# Editing an antibody Fv against YcgF

The target is YcgF, a blue light- and temperature-regulated antirepressor from Gammaproteobacteria.

Target sequence: MFLVRLVYASRVSDSLSTDDVAQILEHSRSNNRSHDISGLLCFNHEYFLQCLEGSRARVNALYQRILSDTRHQDILLLSYGEITERNFGRWSMGYIPASSIIRETTMRFSGKSEFNPYEMTGDSAHALLVELARNTPTLE

Starting Fv, numbered sequentially along each chain: VH: QITLKESGPTLVKPTQTLTLTCTFSGFSLSDPGIGISWIRQPPGKALEWLASIDSSDKKSYNPSLKSRLTVTKDTSKNQVVLTMTNMDPVDTATYYCARKDFSSSDYWGQGTLVTVSS VL: DIQMTQSPSSLSTSVGDRVTITCRASQDVFAFLAWYQQKPGKAPKLLIYDAPPNSSGVASRFSGSGSGTDFTFTISSLQPEDVATYFCQQGARDTLTFGQGTKLEIK

Predicted complex (target, then binder):
């Protein structure tokens, strides 16, 4: 079984609401639990940044569904590869509002204090998500 | 600089309809993720959300008051209007408009006290 | 409807003390929980949004924590200017619900 990690960014559509986020999280948790996918979603009014972990087949299938989801715009694959262990295995989908990221944390992983995943390397974006996960409680 | 101001009648008789206008500056309701919320506070009591409207014209209402509330916007005038029907003395409160930034309200008007009595 | 239960309803304590206020949601609000300070005769002021970051210009002695349904607001060392009523507010699912408020006084 090939364990993989996928990191992508996307732009938020102008119409995203907190009800939309709630639906995304609730559906992701149910679907990911049944397919052994784990991950972390970080978002604000401009960006999604997400990491997905699981089997090669399951992660690729989920990414194909994300590519056709109209709530995501300008989807950019930042990183994809085989991994030895999960970083977010305790969640079917964790979440962090990007507004909770302080400037100091952003500066550790980016050349700027502003959160913009389109200006980060895949490795730096992933490292940011791992750092944020340390303060996120288990939701299952 | 971001400001909001509530305007409308300060005295309303029971059964009448209240119409309040929020006029704001320093931001636009065309800005993504930005909206206006109406919140009231009876004297000495808790805050109560009434309604919100966002840049996409999506409207949300307090379920317990939904049948009495209408919120509309005029983006070109930087105004949002709240209408509340069938006013009662228990609706006496300070009414606020506030800028909604996604999930919270970061800038508030000074509030306007509306008294409902005969 | 999402109900917010805030406790305590009032609190009297001394300058320099640690203050803790809790808020419980009747269903999952994720991280969409804000804390407001309101002084008499004034509009509420946003202190904390999306469950830990302070709003701009807010003192570091104010902090928030929690996720899901259980949230905590803390003042690490109470100052005289912190006498106010504090409200939590959930913002999930396109609704806003405020807690009942906590009136904070100094002994």
């Amino acid at each position: 079984m090939f364990l993989v990690r996928l990191v992508y960014a996307s732009r938020v559509s102008d119409s995203l609401s907190t009800d939309d986020v709630a639906q995304i999280l609730e559906h992701s948790r149910s679907n990911n639990r049944s397919h052994d996918i784990s991950g972390l979603l970080c978002f604000n009014h401009e960006y999604f940044l997400q990491c997905l972990e699981g089997s090669r087949a399951r992660v690729n299938a989920l990414y194909q569904r994300i590519l056709s989801d109209t709530r995501h715009q300008d989807i950019l694959l930042l990183s994809y590869g085989e991994i030895t262990e999960r970083n977010f295995g305790r969640w079917s989908m964790g979440y962090i509002p990007a507004s909770s990221i302080i400037r100091e944390t952003t500066m550790r992983f980016s050349g700027k204090s502003e959160f913009n995943p389109y200006e980060m390397t895949g490795d730096s974006a992933h490292a940011l998500l791992v750092e944020l996960a340390r303060n996120t409680p288990t939701l299952e | 600089q971001i400001t909001l101001k509530e305007s409308g009648p300060t005295l309303v008789k029971p059964t009448q309809t209240l119409t309040l206008t929020c006029t704001f500056s320093g931001f636009s309701l065309s800005d993504p993720g930005i909206g206006i919320s109406w919140i009231r506070q009876p004297p000495g009591k808790a805050l109560e959300w009434l309604a919100s409207i966002d840049s996409s014209d999506k409207k949300s209402y307090n379920p317990s008051l939904k049948s009495r509330l209408t919120v509309t916007k005029d983006t070109s005038k930087n105004q949002v209007v709240l209408t509340m029907t069938n006013m009662d003395p228990v609706d006496t409160a300070t009414y606020y408009c506030a800028r909604k930034d996604f999930s919270s309200s970061d800038y508030w008007g000074q509030g306007t006290l509306v008294t409902v009595s005969s | 409807d999402i109900q917010m239960t805030q406790s305590p309803s009032s609190l009297s304590t001394s300058v320099g003390d640690r203050v803790t206020i809790t808020c419980r949601a009747s269903q999952d609000v994720f991280a969409f929980l804000a804390w407001y300070q309101q002084k008499p005769g004034k509009a509420p002021k946003l202190l904390i949004y999306d469950a830990p970051p302070n709003s701009s210009g807010v003192a570091s002695r104010f902090s928030g924590s929690g996720s899901g349904t259980d949230f905590t607001f803390t003042i690490s060392s109470l100052q005289p200017e912190d006498v106010a009523t504090y409200f939590c507010q959930q913002g999930a699912r396109d609704t806003l619900t405020f807690g009942q408020g906590t009136k904070l006084e100094i002994k």

All structures and binding effects here are computed, not measured.

## Mutant 1

Heavy p.Ser103Asp, light p.Phe30Val and light p.Pro52Glu are together predicted to weaken binding greatly. In the parent, light Phe30 rests against target Ala22, Leu25, Glu26 and Tyr95, while the other two residues only graze the target. The mutant cannot be placed reliably, so the lost ring and the added negative charges all remain suspects. The parent stays.

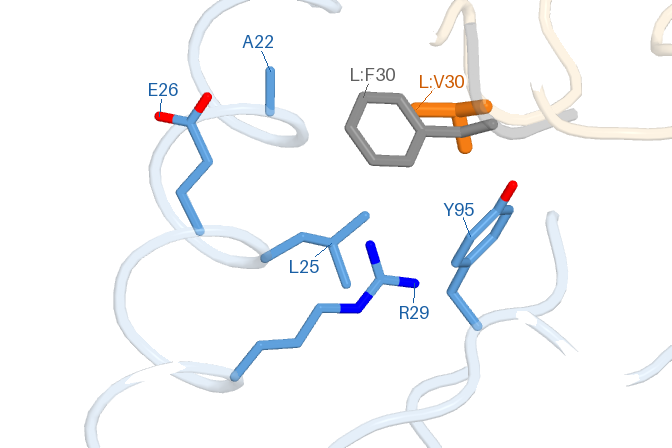
Light p.Phe30Val, with the old side chain gray, the new one orange, and target Ala22, Leu25, Glu26 and Tyr95 blue. In every panel, a dashed line is a polar contact in that particular model; the text counts only contacts that most of the models share.

## Mutant 2

Light p.Ala31Val scores about level with the parent. Valine keeps alanine's packing and backbone hydrogen bond with target Tyr95 and also reaches target Pro97 and Leu139. The extra nonpolar contact brings no clear benefit, and the edit is not kept.

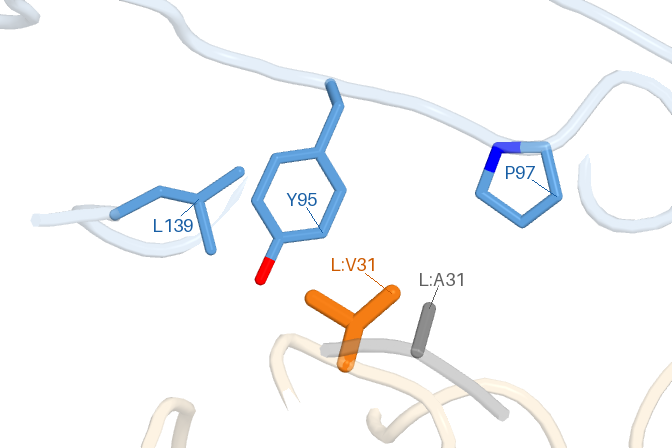
Light p.Ala31Val beside target Tyr95, Pro97 and Leu139.

## Mutant 3

Light p.Gly91Leu is predicted to strengthen binding and is carried forward. Both residues hydrogen-bond through the backbone to target Thr18. Elsewhere, heavy Lys58 and light Ala31 lose hydrogen bonds to target Ser17 and Tyr95, respectively, and heavy Phe102 leaves target Phe43. The contacts do not explain the gain; leucine may help by restricting a loop that glycine leaves flexible.

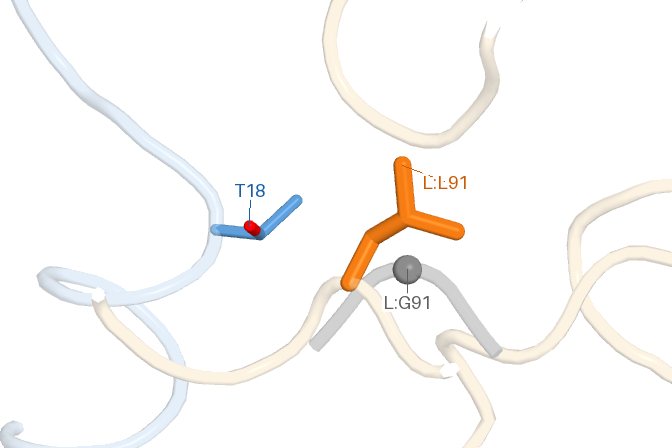
Light p.Gly91Leu beside target Thr18.

## Mutant 4

Light p.Asp28Ala, p.Phe32Trp and p.Ala92Val bring a large predicted loss and are dropped. In the parent, light Asp28 forms a salt bridge with target Arg29, light Phe32 sits against target Thr18, Val21 and Phe43, and light Ala92 makes only marginal contact. No dependable pose emerges, but alanine cannot keep the salt bridge, and tryptophan may be too bulky for its site.

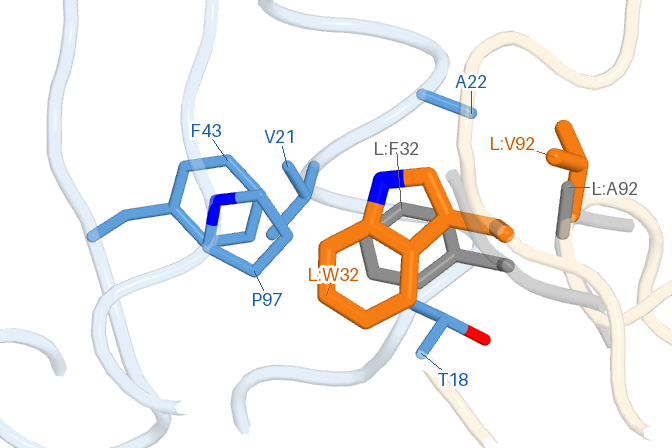
Light p.Phe32Trp and p.Ala92Val laid onto the parent's pose, near target Thr18, Val21, Ala22 and Phe43.

## Mutant 5

With heavy p.Lys58Ile and light p.Phe30Trp, the mutant scores far below the parent, which stays. Heavy Lys58 only skims target Ser17 and Asp19, whereas light Phe30 lies along the target helix from Ala22 to Arg29 and against target Tyr95. The larger indole may not fit there, though the mutant's pose is uncertain and neither edit is isolated.

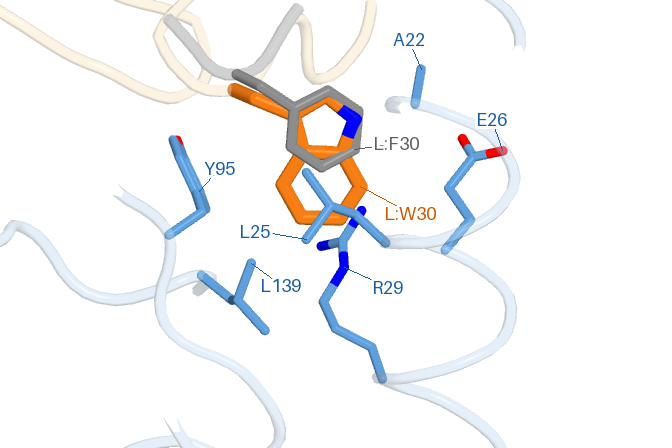
Light p.Phe30Trp laid onto the parent's pose, among target Ala22, Leu25, Glu26, Arg29 and Tyr95.

## Mutant 6

Heavy p.Asp54Arg, light p.Pro53Thr and light p.Ala92Val give a predicted gain, and all three enter the parent. Light Pro53 merely brushes target Ser100, but threonine packs against target Ser99 and hydrogen-bonds to it and to the target backbone at Ser99 and Ser100. Threonine's hydroxyl and backbone NH, both absent in proline, plausibly suit this polar patch.

The credit may be shared. Heavy Arg54 comes just within reach of target Ser15 to Ser17, and heavy Phe102 gains target Val21, while light Val92 remains peripheral.

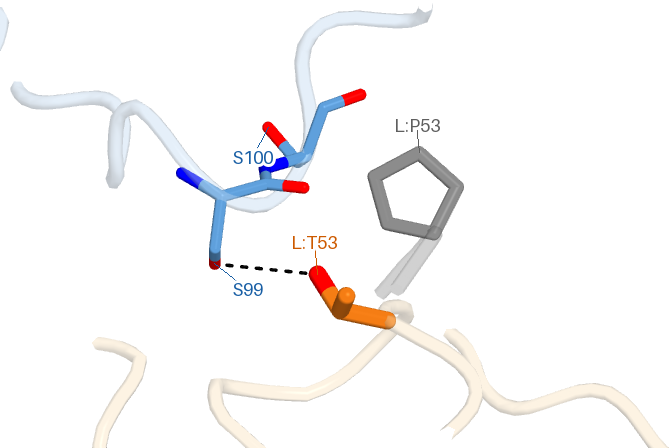
Light p.Pro53Thr beside target Ser99 and Ser100, with the old binder laid onto the new pose.

## Mutant 7

The mutant carrying heavy p.Arg54Glu and light p.Phe30Val is predicted to bind worse and is set aside. Heavy Glu54 loses arginine's faint contact with the target loop. Light Val30 retains target Ala22, Leu25 and Tyr95, adding a backbone hydrogen bond to the last, but no longer reaches target Glu26. Reduced helix coverage, the charge reversal or both could be responsible.

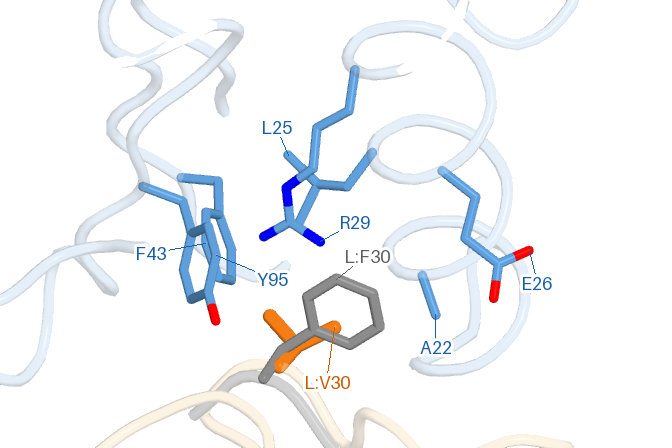
Light p.Phe30Val facing target Ala22, Leu25, Glu26 and Tyr95.

## Mutant 8

Heavy p.Phe102Trp and light p.Phe32Asn are predicted to weaken binding sharply, so neither is kept. Both parent phenylalanines press on target Thr18 and Val21; the heavy one also meets target Ser17 and His45, and the light one target Phe43. Enlarging one ring and replacing the other with a small amide probably disrupts this shared packing, although there is no trustworthy pose to check.

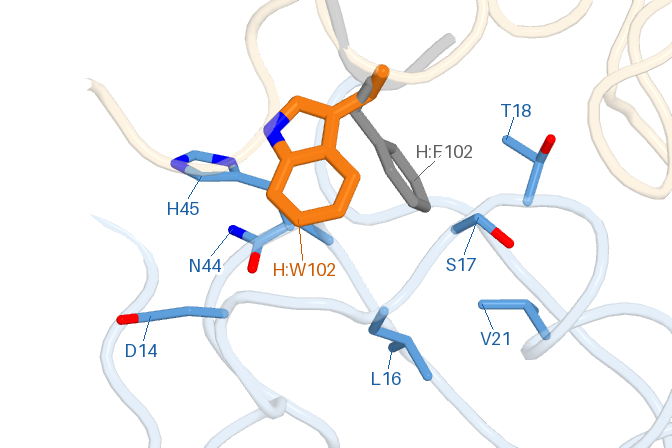
Heavy p.Phe102Trp laid onto the parent's pose, near target Ser17, Thr18, Val21 and His45.

## Mutant 9

Heavy p.Pro32Ala, p.Asp101Phe and p.Ser104Ala leave predicted binding essentially unchanged, and the parent stays. Heavy Ala32 touches target Asp14 as proline does, and heavy position 104 makes no lasting contact either way. Heavy Phe101 reaches target His45, unlike the aspartate, and heavy Phe102 regains target Phe43. These additions are either worth little or offset by the alanines.

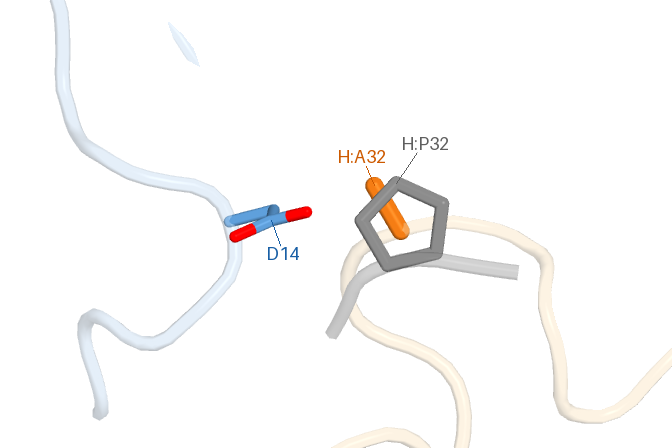
Heavy p.Pro32Ala beside target Asp14.

## Mutant 10

Light p.Phe32Pro alone scores far below the parent and is discarded. The model finds no convincing placement for the mutant. Proline is unlikely to replace the ring's contacts with target Thr18, Val21 and Phe43, and it also constrains the backbone, so the loss may reflect both missing packing and a distorted loop.

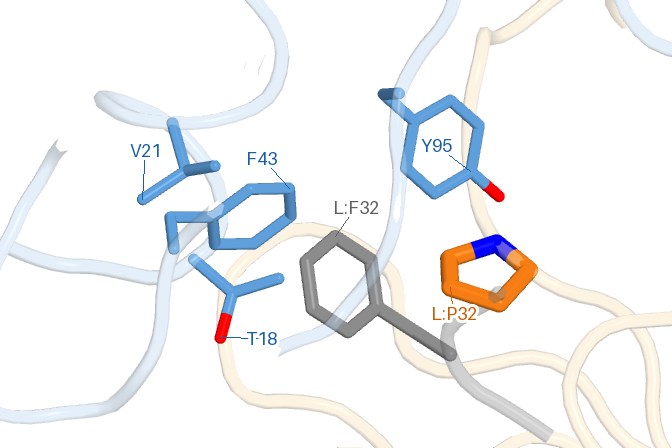
Light p.Phe32Pro among target Thr18, Val21, Phe43 and Tyr95.

## Mutant 11

With heavy p.Arg54Leu, light p.Phe32His and light p.Val92Met, the Fv is predicted to bind much more weakly, and the parent stands. Light His32 gives up target Thr18, Val21 and Phe43 for packing and a hydrogen bond with target Tyr95. Light Met92 goes beyond valine's glancing contact to lie against target Thr18, Val21 and Ala22, with backbone hydrogen bonds to target Thr18 and Asp19. Heavy Lys58 gains a salt bridge to target Asp20.

However, heavy Leu54 has no stable contact, heavy Pro32 loses target Asp14, and heavy Phe102 loses target Ser17 and Val21. The new contacts apparently cannot make up for the disturbed aromatic packing.

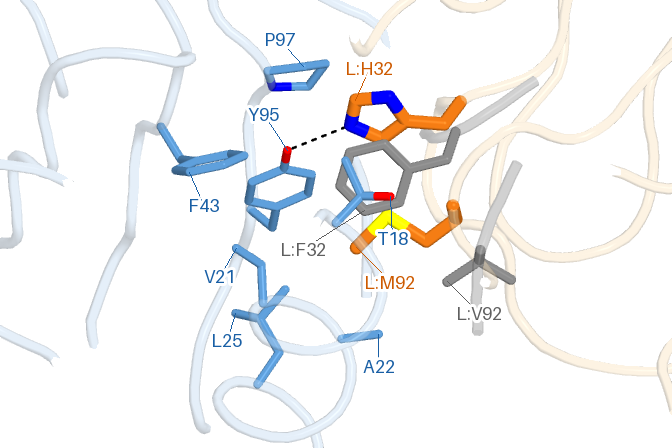
Light p.Val92Met and p.Phe32His near target Thr18, Val21, Ala22, Phe43 and Tyr95.

## Mutant 12

Heavy p.Phe102Leu, light p.Pro52Ser and light p.Arg93Phe produce a large predicted loss and are not retained. Leucine lacks the flat ring that heavy Phe102 sets against target Ser17, Thr18, Val21 and His45, and phenylalanine cannot reproduce light Arg93's salt bridge to target Glu26. Either seems a likelier cause than losing light Pro52, which hardly meets the target, but the mutant's pose is unresolved.

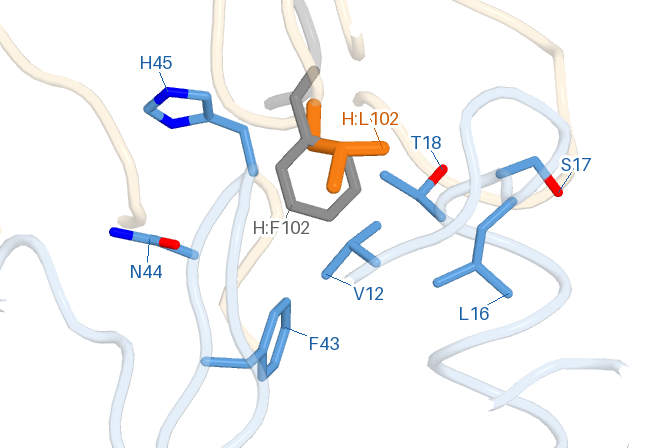
Heavy p.Phe102Leu near target Ser17, Thr18, Phe43 and His45.

## Mutant 13

Pairing heavy p.Gly33Lys with heavy p.Asp101Phe gives a mutant predicted to bind more tightly, which becomes the parent. Neither old residue engages the target much, whereas both new ones pack against target His45, and heavy Phe102 adds target Asn44. Heavy Phe101 also appears in mutant 9 without a net gain, which suggests that the lysine matters, alone or in partnership with the ring.

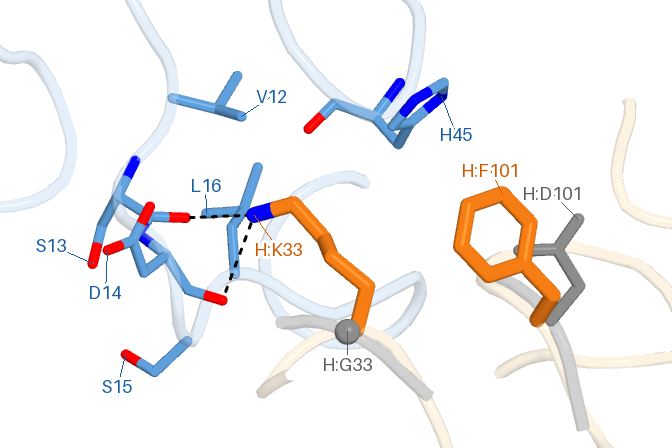
Heavy p.Gly33Lys and p.Asp101Phe beside target His45 and the target loop from Val12 to Leu16.

## Mutant 14

Light p.Tyr49Gln with light p.Val92His is predicted to bind far worse, so the parent stays. Light Tyr49, a framework residue, leans on target Ser99, and light Val92 now packs against target Thr18. Glutamine removes an aromatic surface, and histidine may crowd the start of the target helix. Without a reliable pose or single edits, these explanations cannot be separated.

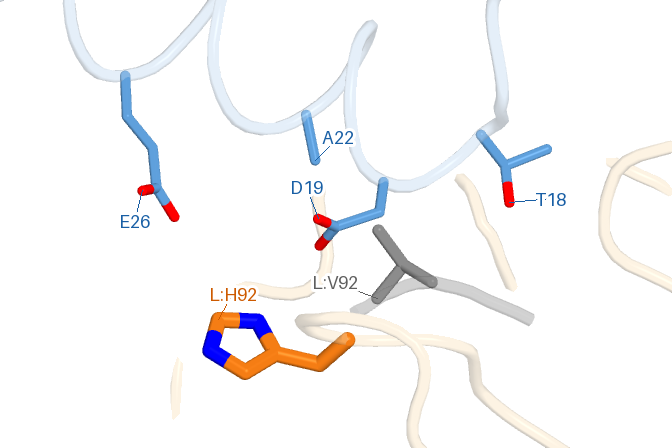
Light p.Val92His near target Thr18, Asp19, Ala22 and Glu26.

## Mutant 15

Heavy p.Ser56Asp, heavy p.Ser104Lys and light p.Ala31Val together score above the parent and are kept. Light Ala31 packs only against target Pro97, while the larger valine also covers target Phe43 and Tyr95. Heavy Asp56 newly grazes target Ser15, and heavy Lys104, like serine, makes no persistent contact. Better hydrophobic filling is plausible, but the same valine is neutral in mutant 2, so the gain may depend on the changed parent or the heavy edits.

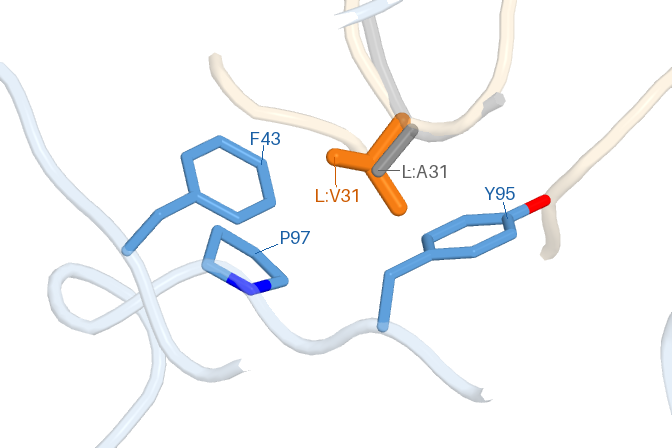
Light p.Ala31Val against target Phe43, Tyr95 and Pro97.

## The resulting design

Mutant 15 is the best overall and is predicted to bind far better than the starting Fv. It carries heavy p.Gly33Lys, p.Asp54Arg, p.Ser56Asp, p.Asp101Phe and p.Ser104Lys, with light p.Ala31Val, p.Pro53Thr, p.Gly91Leu and p.Ala92Val.

Final Fv: VH: QITLKESGPTLVKPTQTLTLTCTFSGFSLSDPKIGISWIRQPPGKALEWLASIRSDDKKSYNPSLKSRLTVTKDTSKNQVVLTMTNMDPVDTATYYCARKFFSKSDYWGQGTLVTVSS VL: DIQMTQSPSSLSTSVGDRVTITCRASQDVFVFLAWYQQKPGKAPKLLIYDAPTNSSGVASRFSGSGSGTDFTFTISSLQPEDVATYFCQQLVRDTLTFGQGTKLEIK

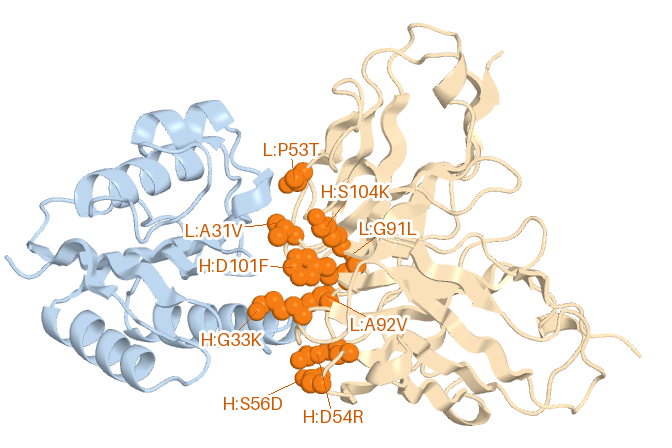
The final complex, with the target pale blue, the binder pale orange and side chains that differ from the start as orange spheres.

## What YcgF wants from a binder

The predictions favor a core of phenylalanines: light Phe30 against target Ala22, Leu25 and Tyr95, and light Phe32 and heavy Phe102 around target Thr18 and Val21. Nearby, they favor leucine over glycine at light 91 and accommodate valine at light 31 and 92.

Around this core, the favored designs keep salt bridges from light Asp28 to target Arg29 and from light Arg93 to target Glu26. They meet target Ser99 with the ring of light Tyr49 and hydrogen bonds from light Asp50 and Thr53. Heavy Lys33 and Phe101 cover target His45, and in the final model the long donors heavy Lys33 and Arg54 hydrogen-bond to the target backbone from Ser13 to Ser15.

The predictions argue against replacing the core phenylalanines, whether with larger, smaller or more polar residues, since every mutant that does so scores below its parent. Removing either salt bridge or light Tyr49, or enlarging light Val92, also looks risky, although that evidence comes only from combined edits.